# Editing a nanobody against a Rhodospirillaceae oxidoreductase

The target was an oxidoreductase from a Rhodospirillaceae bacterium, possibly a single domain of it.

Target sequence: MTLIKDGAVADDAWTYLGDNDGPLGDRPVIIDFARWRSNDTDLAAHNGPLGIRMRSDQPPALIEPDLGRFDLVALEFPAIADGRSYSHARILRDRYGFRKDLRAVGDVIEDQMFFMARSGINEFELAEDRDTARAIAALSDFSVAYQAASDDLTPAYKLRHGSAID

Starting nanobody, numbered sequentially rather than by an antibody scheme: QVQLVESGGGLVQAGGSLRLSCTASGYNGSIDIEAWYRQAPGKERELVAAIFKNGEPYYADSVKGRFTISRDNTKNTVSLQMDSLKPEDTAVYYCNAFQLDIEDEDAYMFWGQGTQVTVSS

All structures and binding changes described here were predicted by computation, not observed in experiments.

## Step 1: F to D at position 52, Y to H at position 58, E to D at position 105

These edits were predicted to weaken binding greatly, so the starting nanobody remained the template, the design to build on. In CDR2, F52 had rested against target F114 and R118, whereas D52 made only a salt bridge to R118. Y58 had lain against target F114, D141 and V144, but H58 merely grazed the surface. In CDR3, D105 kept the hydrogen bond to target H88 and lost contact with target I91. The pose shifted, perhaps because two aromatic contacts with target F114 vanished together.

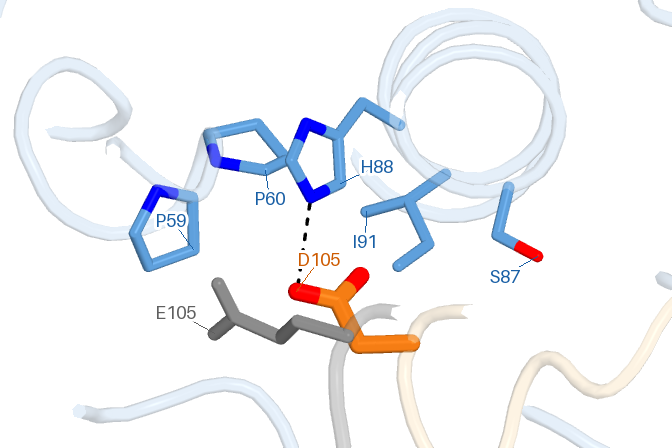
E to D at position 105, with the old side chain gray, the new one orange and target residues, including S87, H88 and I91, blue. Only one of the repeated predictions is pictured each time, with dashes for its possible hydrogen bonds; the description keeps to bonds found in a majority of the models.

## Step 2: E to H at position 56, Y to H at position 59, I to F at position 102

Predicted affinity fell steeply, and the variant could not be placed reliably. E56 and Y59 in CDR2 had made little contact, while I102 in CDR3 had nestled against target S87, R90 and I91. A phenyl ring may have been too bulky there, although the histidines could also have contributed.

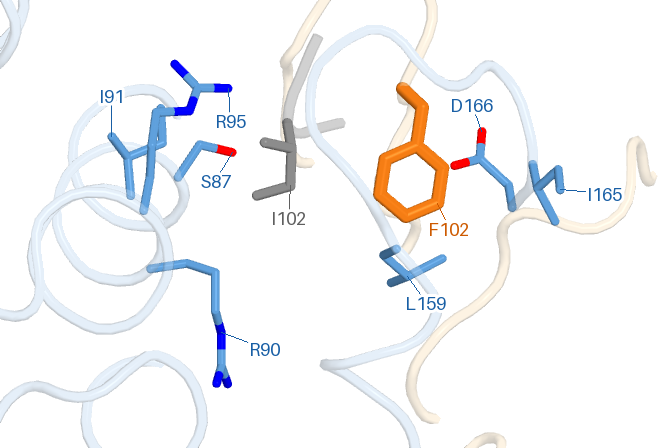
I to F at position 102, overlaid on the template's pose near target S87, R90 and I91.

## Step 3: G to N at position 29, N to Y at position 54, Y to V at position 58

Predicted affinity was essentially unchanged, and the template was kept. Positions 29 in CDR1 and 54 in CDR2 had no lasting contact before or after. The pose shifted, and V58 met target F142 in place of F114, D141 and V144, suggesting that tyrosine was not indispensable here.

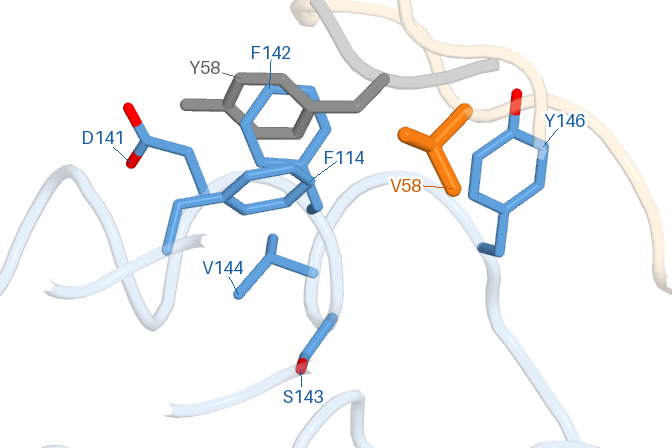
Y to V at position 58, with target F114, D141, F142 and V144.

## Step 4: E to I at position 56, P to I at position 57

This pair was predicted to destabilize the complex severely. Neither CDR2 residue had held a steady contact. Afterwards I56 lay against target D111, but with the nanobody in a different pose. Removing a charge and a rigid proline may have changed how this stretch presented its neighbors.

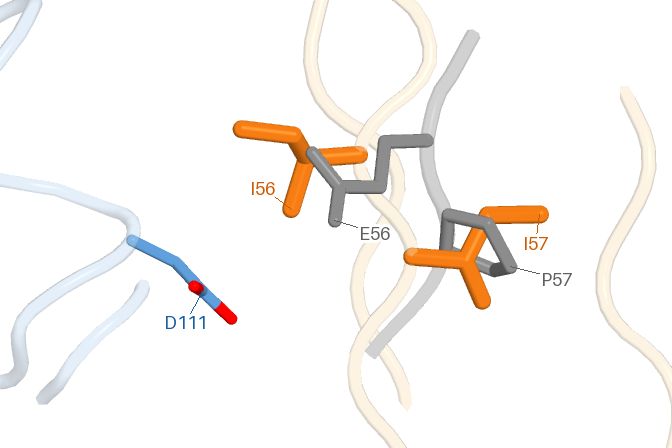
E to I at position 56 and P to I at position 57, with target D111 and the old binder overlaid on the new pose.

## Step 5: N to R at position 54, L to Q at position 100, D to K at position 101

The variant was far inferior by the score, with no dependable pose. In CDR3, L100 had leaned on target Y86 and R90, and D101 had brushed target S87; N54 had no steady partner. A polar side chain at 100 and added positive charge facing an arginine-rich surface were both plausible liabilities.

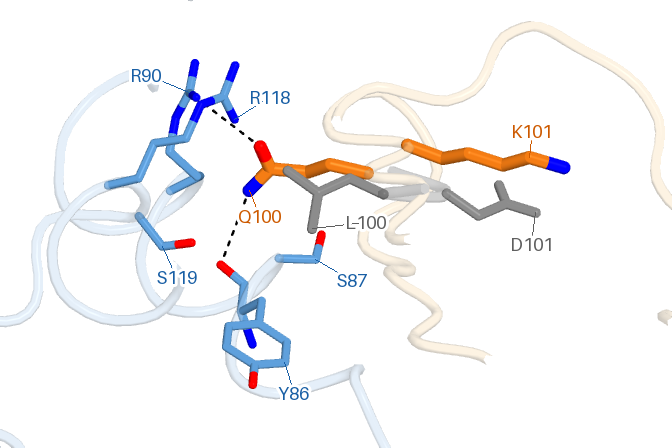
L to Q at position 100 and D to K at position 101, with target Y86, S87 and R90.

## Step 6: L to I at position 100, D to N at position 106, M to F at position 109

Predicted affinity rose, and all three CDR3 edits entered the template. I100 kept the contact with target R90 and exchanged target Y86 for S87 and S119. N106 retained the backbone hydrogen bond to target S87, settled against target G83 and R84, and hydrogen-bonded to the latter's backbone. Where M109 had reached only target F115, F109 spanned target Y86 and F115, a sensible setting for an aromatic ring.

Elsewhere, binder D32 gained a salt bridge to target R90, while binder K64 lost one to target D141. The gain could not be assigned to any single edit.

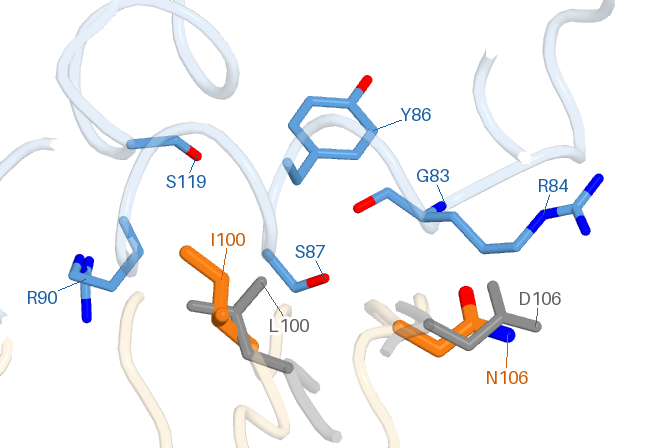
L to I at position 100 and D to N at position 106, with target G83, R84, S87, R90 and S119.

## Step 7: E to I at position 56, I to L at position 102, E to D at position 105

Against the new template, these edits were predicted to weaken binding. Previously unengaged, position 56 reached target A149, and L102 added target S87 to the R90 and I91 contacts. D105 hydrogen-bonded to target S87 and H88 but gave up target I91, while binder N106 lost its backbone bond to target S87. These mixed changes did not clearly explain the decline.

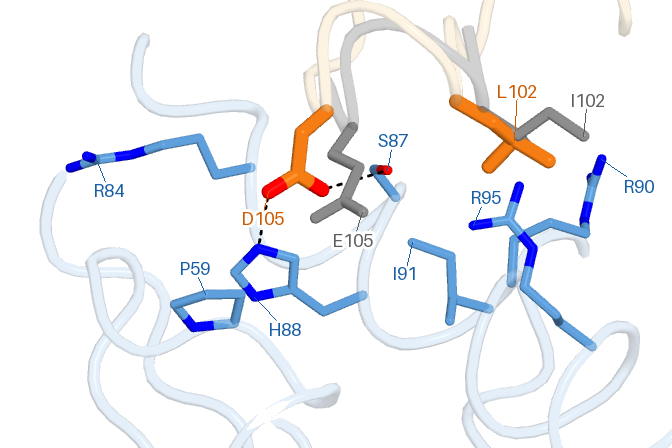
E to D at position 105 and I to L at position 102, with target S87, H88, R90 and I91.

## Step 8: F to D at position 52, E to D at position 105

The pair was predicted to stabilize the complex and was carried forward. D52 traded aromatic packing against target F114 and R118 for a salt bridge to that arginine. E105 had offered a backbone bond to target S87 and contact with target I91; the shorter D105 hydrogen-bonded to target S87 and H88. Framework L47 moved from target F114 to D111, gaining a backbone hydrogen bond.

Both edits had appeared in step 1, so the different outcome probably reflected keeping Y58, the revised CDR3, or both.

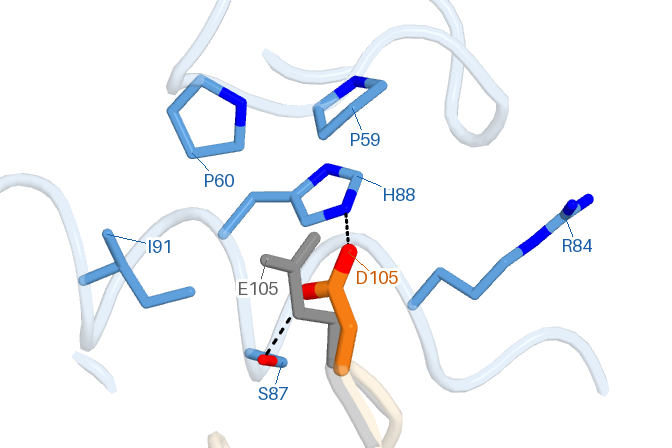
E to D at position 105, with target S87, H88 and I91.

## Step 9: I to L at position 102, F to L at position 109

Predicted affinity dropped sharply. L102 again added target S87, but L109 held only target F115, losing the ring's contact with target Y86. The pose shifted, and binder L47 let go of target D111. Leucine at 109 may have been too small to span both target aromatics, although its effect was not isolated.

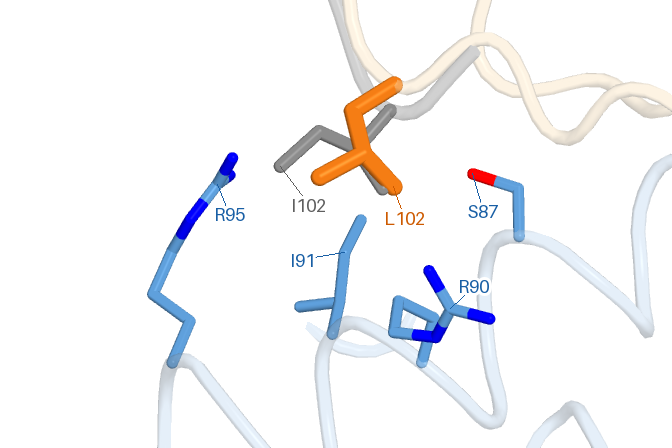
I to L at position 102, with target S87, R90 and I91.

## Step 10: N to I at position 96, D to L at position 101, A to I at position 107

By the score this CDR3 variant was much inferior, and its placement was uncertain. N96 and D101 had only skimmed the target. A107, however, had sat against target G83 and Y86, with a main-chain hydrogen bond to the glycine. So close an approach probably left little room for isoleucine.

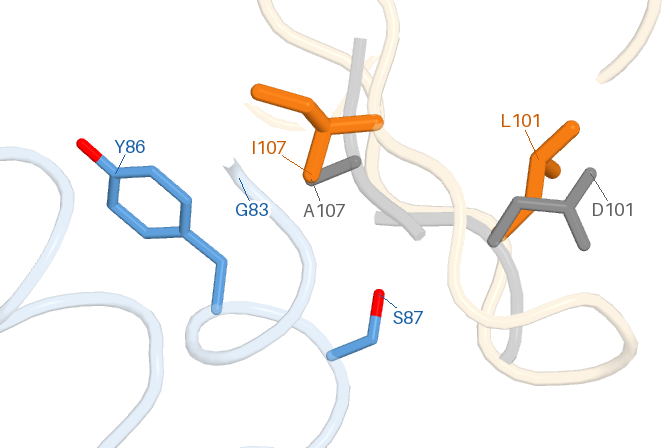
A to I at position 107 and D to L at position 101, with target G83, Y86 and S87.

## Step 11: E to R at position 56, I to L at position 102, F to M at position 109

Binding was predicted to weaken substantially. E56 had been at the edge of contact, whereas R56 put a positive charge beside target R118. L102 once more added target S87, and M109 kept target F115 but lost target Y86. Repulsion and the missing aromatic contact were both plausible causes.

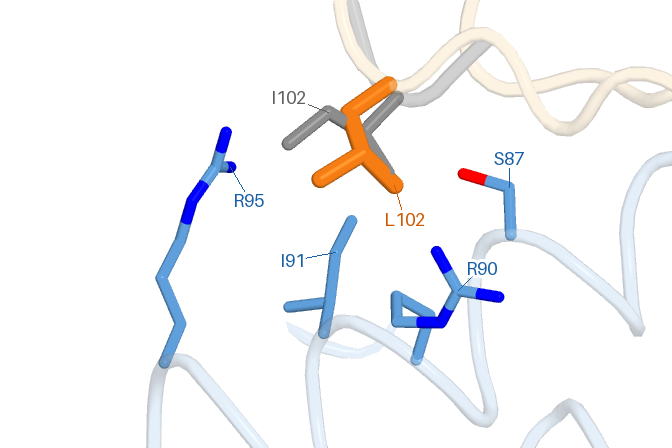
I to L at position 102, with target S87, R90, I91 and R95.

## Step 12: I to Q at position 33, F to M at position 98, F to Y at position 109

These edits were predicted to destabilize the complex strongly. In CDR1, I33 had covered target F114, F115 and R118, and Q33 lost the first of these. M98 and Y109 both preserved contact with target Y86 and F115, the tyrosine also reaching target Q112. Yet binder I100, I102 and D105 each lost a contact. The aromatic patch may have been poorly served by more polar or flexible partners.

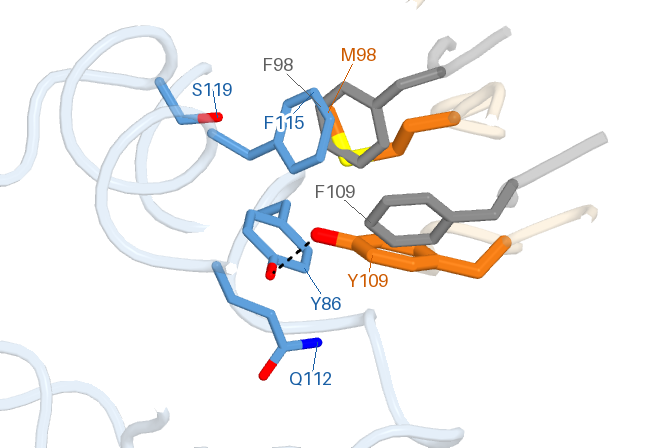
F to Y at position 109 and F to M at position 98, with target Y86, Q112 and F115.

## Step 13: E to D at position 56, Y to R at position 58, F to W at position 109

Predicted affinity fell. D56 remained peripheral, R58 added target D141 to the tyrosine's contacts with target F114 and A138, and W109 still met target Y86 and F115. But the pose shifted, separating framework Y37 from target F115 and framework L47 from target D111. Accommodating the larger tryptophan may have cost those contacts.

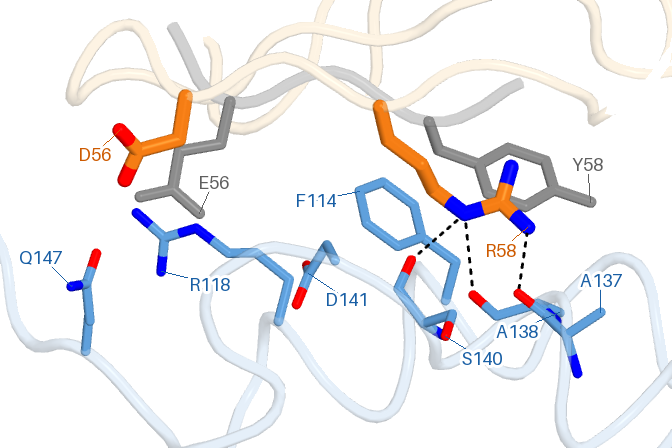
Y to R at position 58 and E to D at position 56, with target F114, A138, D141 and Q147.

## Step 14: D to T at position 52, F to H at position 98, F to A at position 109

The result was far inferior by the score, and no convincing pose emerged. The edits removed the charge paired with target R118 and both phenyl rings that had lain against target Y86 and F115. Any of these losses could have mattered.

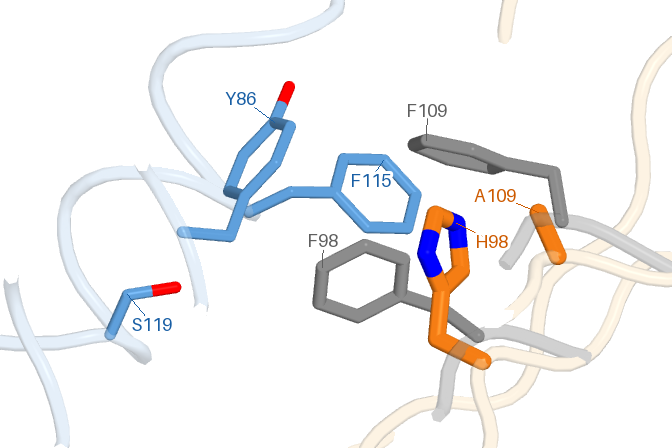
F to H at position 98 and F to A at position 109, overlaid on the template's pose near target Y86 and F115.

## Step 15: N to D at position 54, N to S at position 106

This pair was predicted to weaken binding. Position 54 had no steady partner in either form. N106 had lain along target R84 and hydrogen-bonded to its backbone, whereas the shorter serine scarcely reached it. That loss seemed the likelier cause, although binder L47 also moved its packing from target D111 to F114.

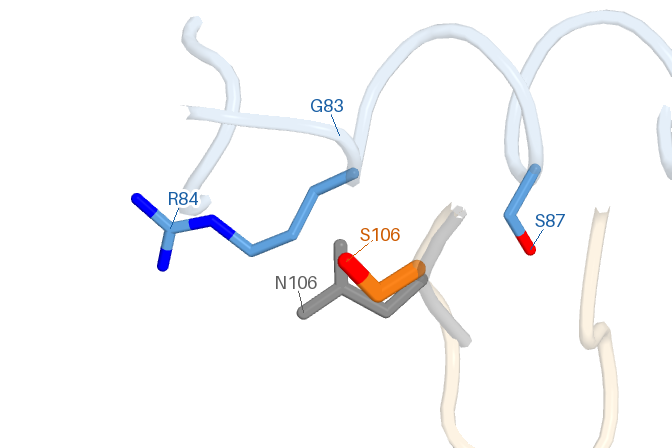
N to S at position 106, with target G83, R84 and S87.

## Step 16: E to D at position 56, I to Q at position 102, D to L at position 105

Predicted affinity fell heavily, leaving the pose unresolved. E56 had made only glancing contacts, but I102 had rested on target R90 and I91, and D105 had hydrogen-bonded to target S87 and H88. Making the nonpolar position polar, and the polar one nonpolar, probably mismatched both sites.

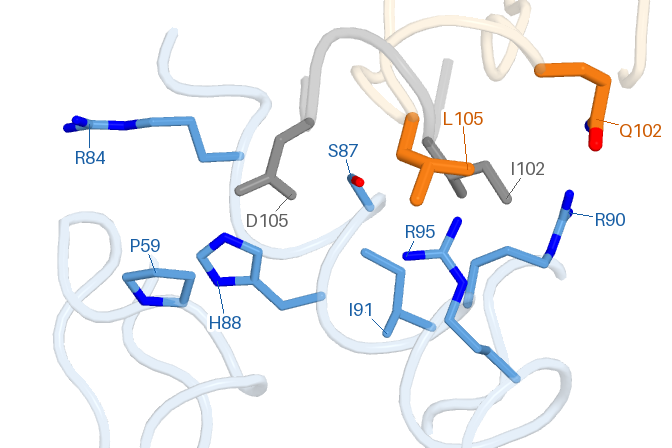
D to L at position 105 and I to Q at position 102, overlaid on the template's pose near target S87, H88, R90 and I91.

## Step 17: N to D at position 54, P to I at position 57, I to V at position 102

This variant was superior by the score and became the template. Where N54 had been unengaged, D54 joined D52 in salt-bridging target R118. I57, like the proline, only brushed the target, and V102 preserved the contacts with target R90 and I91. Binder L47 gained target F115, while binder E56 settled against target R118, though near the like charge of target D141.

D54 had formed no such bridge in step 15, so replacing the proline may have helped CDR2 reach the arginine. No variant tested that alone.

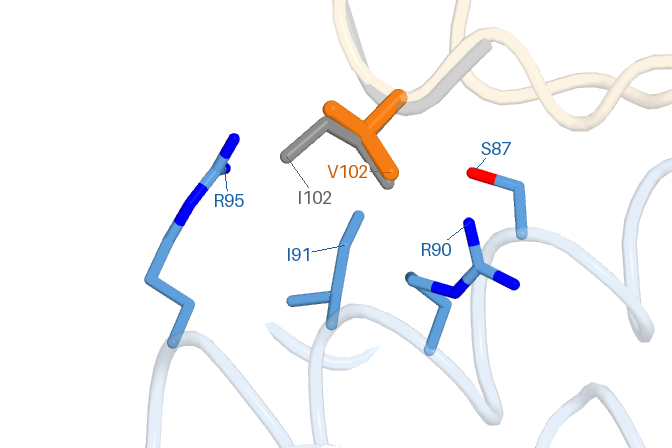
I to V at position 102, with target S87, R90 and I91.

## Step 18: D to E at position 52, N to S at position 106, F to L at position 109

The complex was predicted to be greatly destabilized, and the template stood. The longer E52 kept the salt bridge to target R118 but exchanged target F114 for F142, in a different pose. S106 again lost the bond to target R84, and L109 traded target Y86 for I165 while keeping target F115. Both CDR3 edits had accompanied earlier declines, so the glutamate's role remained unclear.

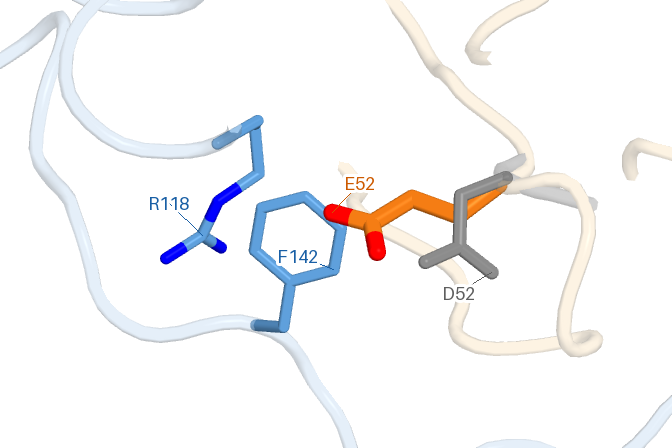
D to E at position 52, with target R118 and F142 and the old binder overlaid on the new pose.

## The final design and what the predictions favor

The best design came from step 17 and was far superior to the start by the score, with a confidently predicted interface. Its new residues, accumulated in steps 6, 8 and 17, were D52, D54, I57, I100, V102, D105, N106 and F109.

Final sequence: QVQLVESGGGLVQAGGSLRLSCTASGYNGSIDIEAWYRQAPGKERELVAAIDKDGEIYYADSVKGRFTISRDNTKNTVSLQMDSLKPEDTAVYYCNAFQIDVEDDNAYFFWGQGTQVTVSS

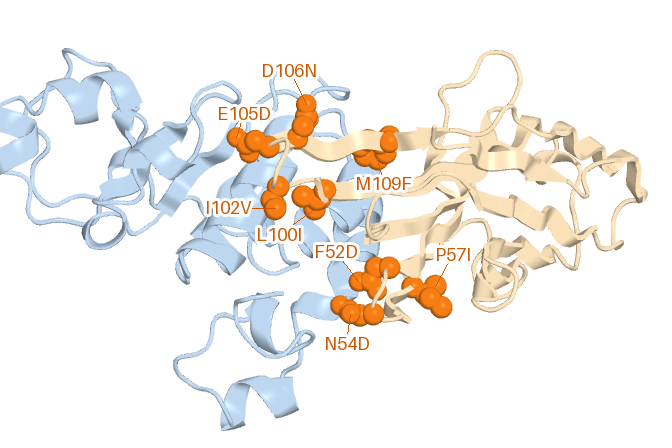
The final complex, with the target pale blue, the binder pale orange and side chains that differ from the start as orange spheres.

The predictions favored hydrophobic cover over target Y86, F114 and F115, supplied by binder I33, Y37, L47, A50, Y58, F98, I100 and F109. At 109, phenylalanine spanned two target rings, and every variant replacing it fared worse, though always alongside other edits.

Around that core, they favored acidic side chains facing arginines: binder D32 at target R90, and binder D52 and D54 at target R118. CDR3 did best with a β-branched residue at 102 against target R90 and I91, aspartate at 105 for target S87 and H88, asparagine at 106 for the backbone of target R84, and alanine at 107 beside target G83.

Judging from these combined edits, the predictions argued against positive charge near target R118, polar residues at binder positions 33, 100 and 102, extra bulk at 102 or 107, serine at 106, and removing both the 52 and 58 aromatic contacts with target F114 at once.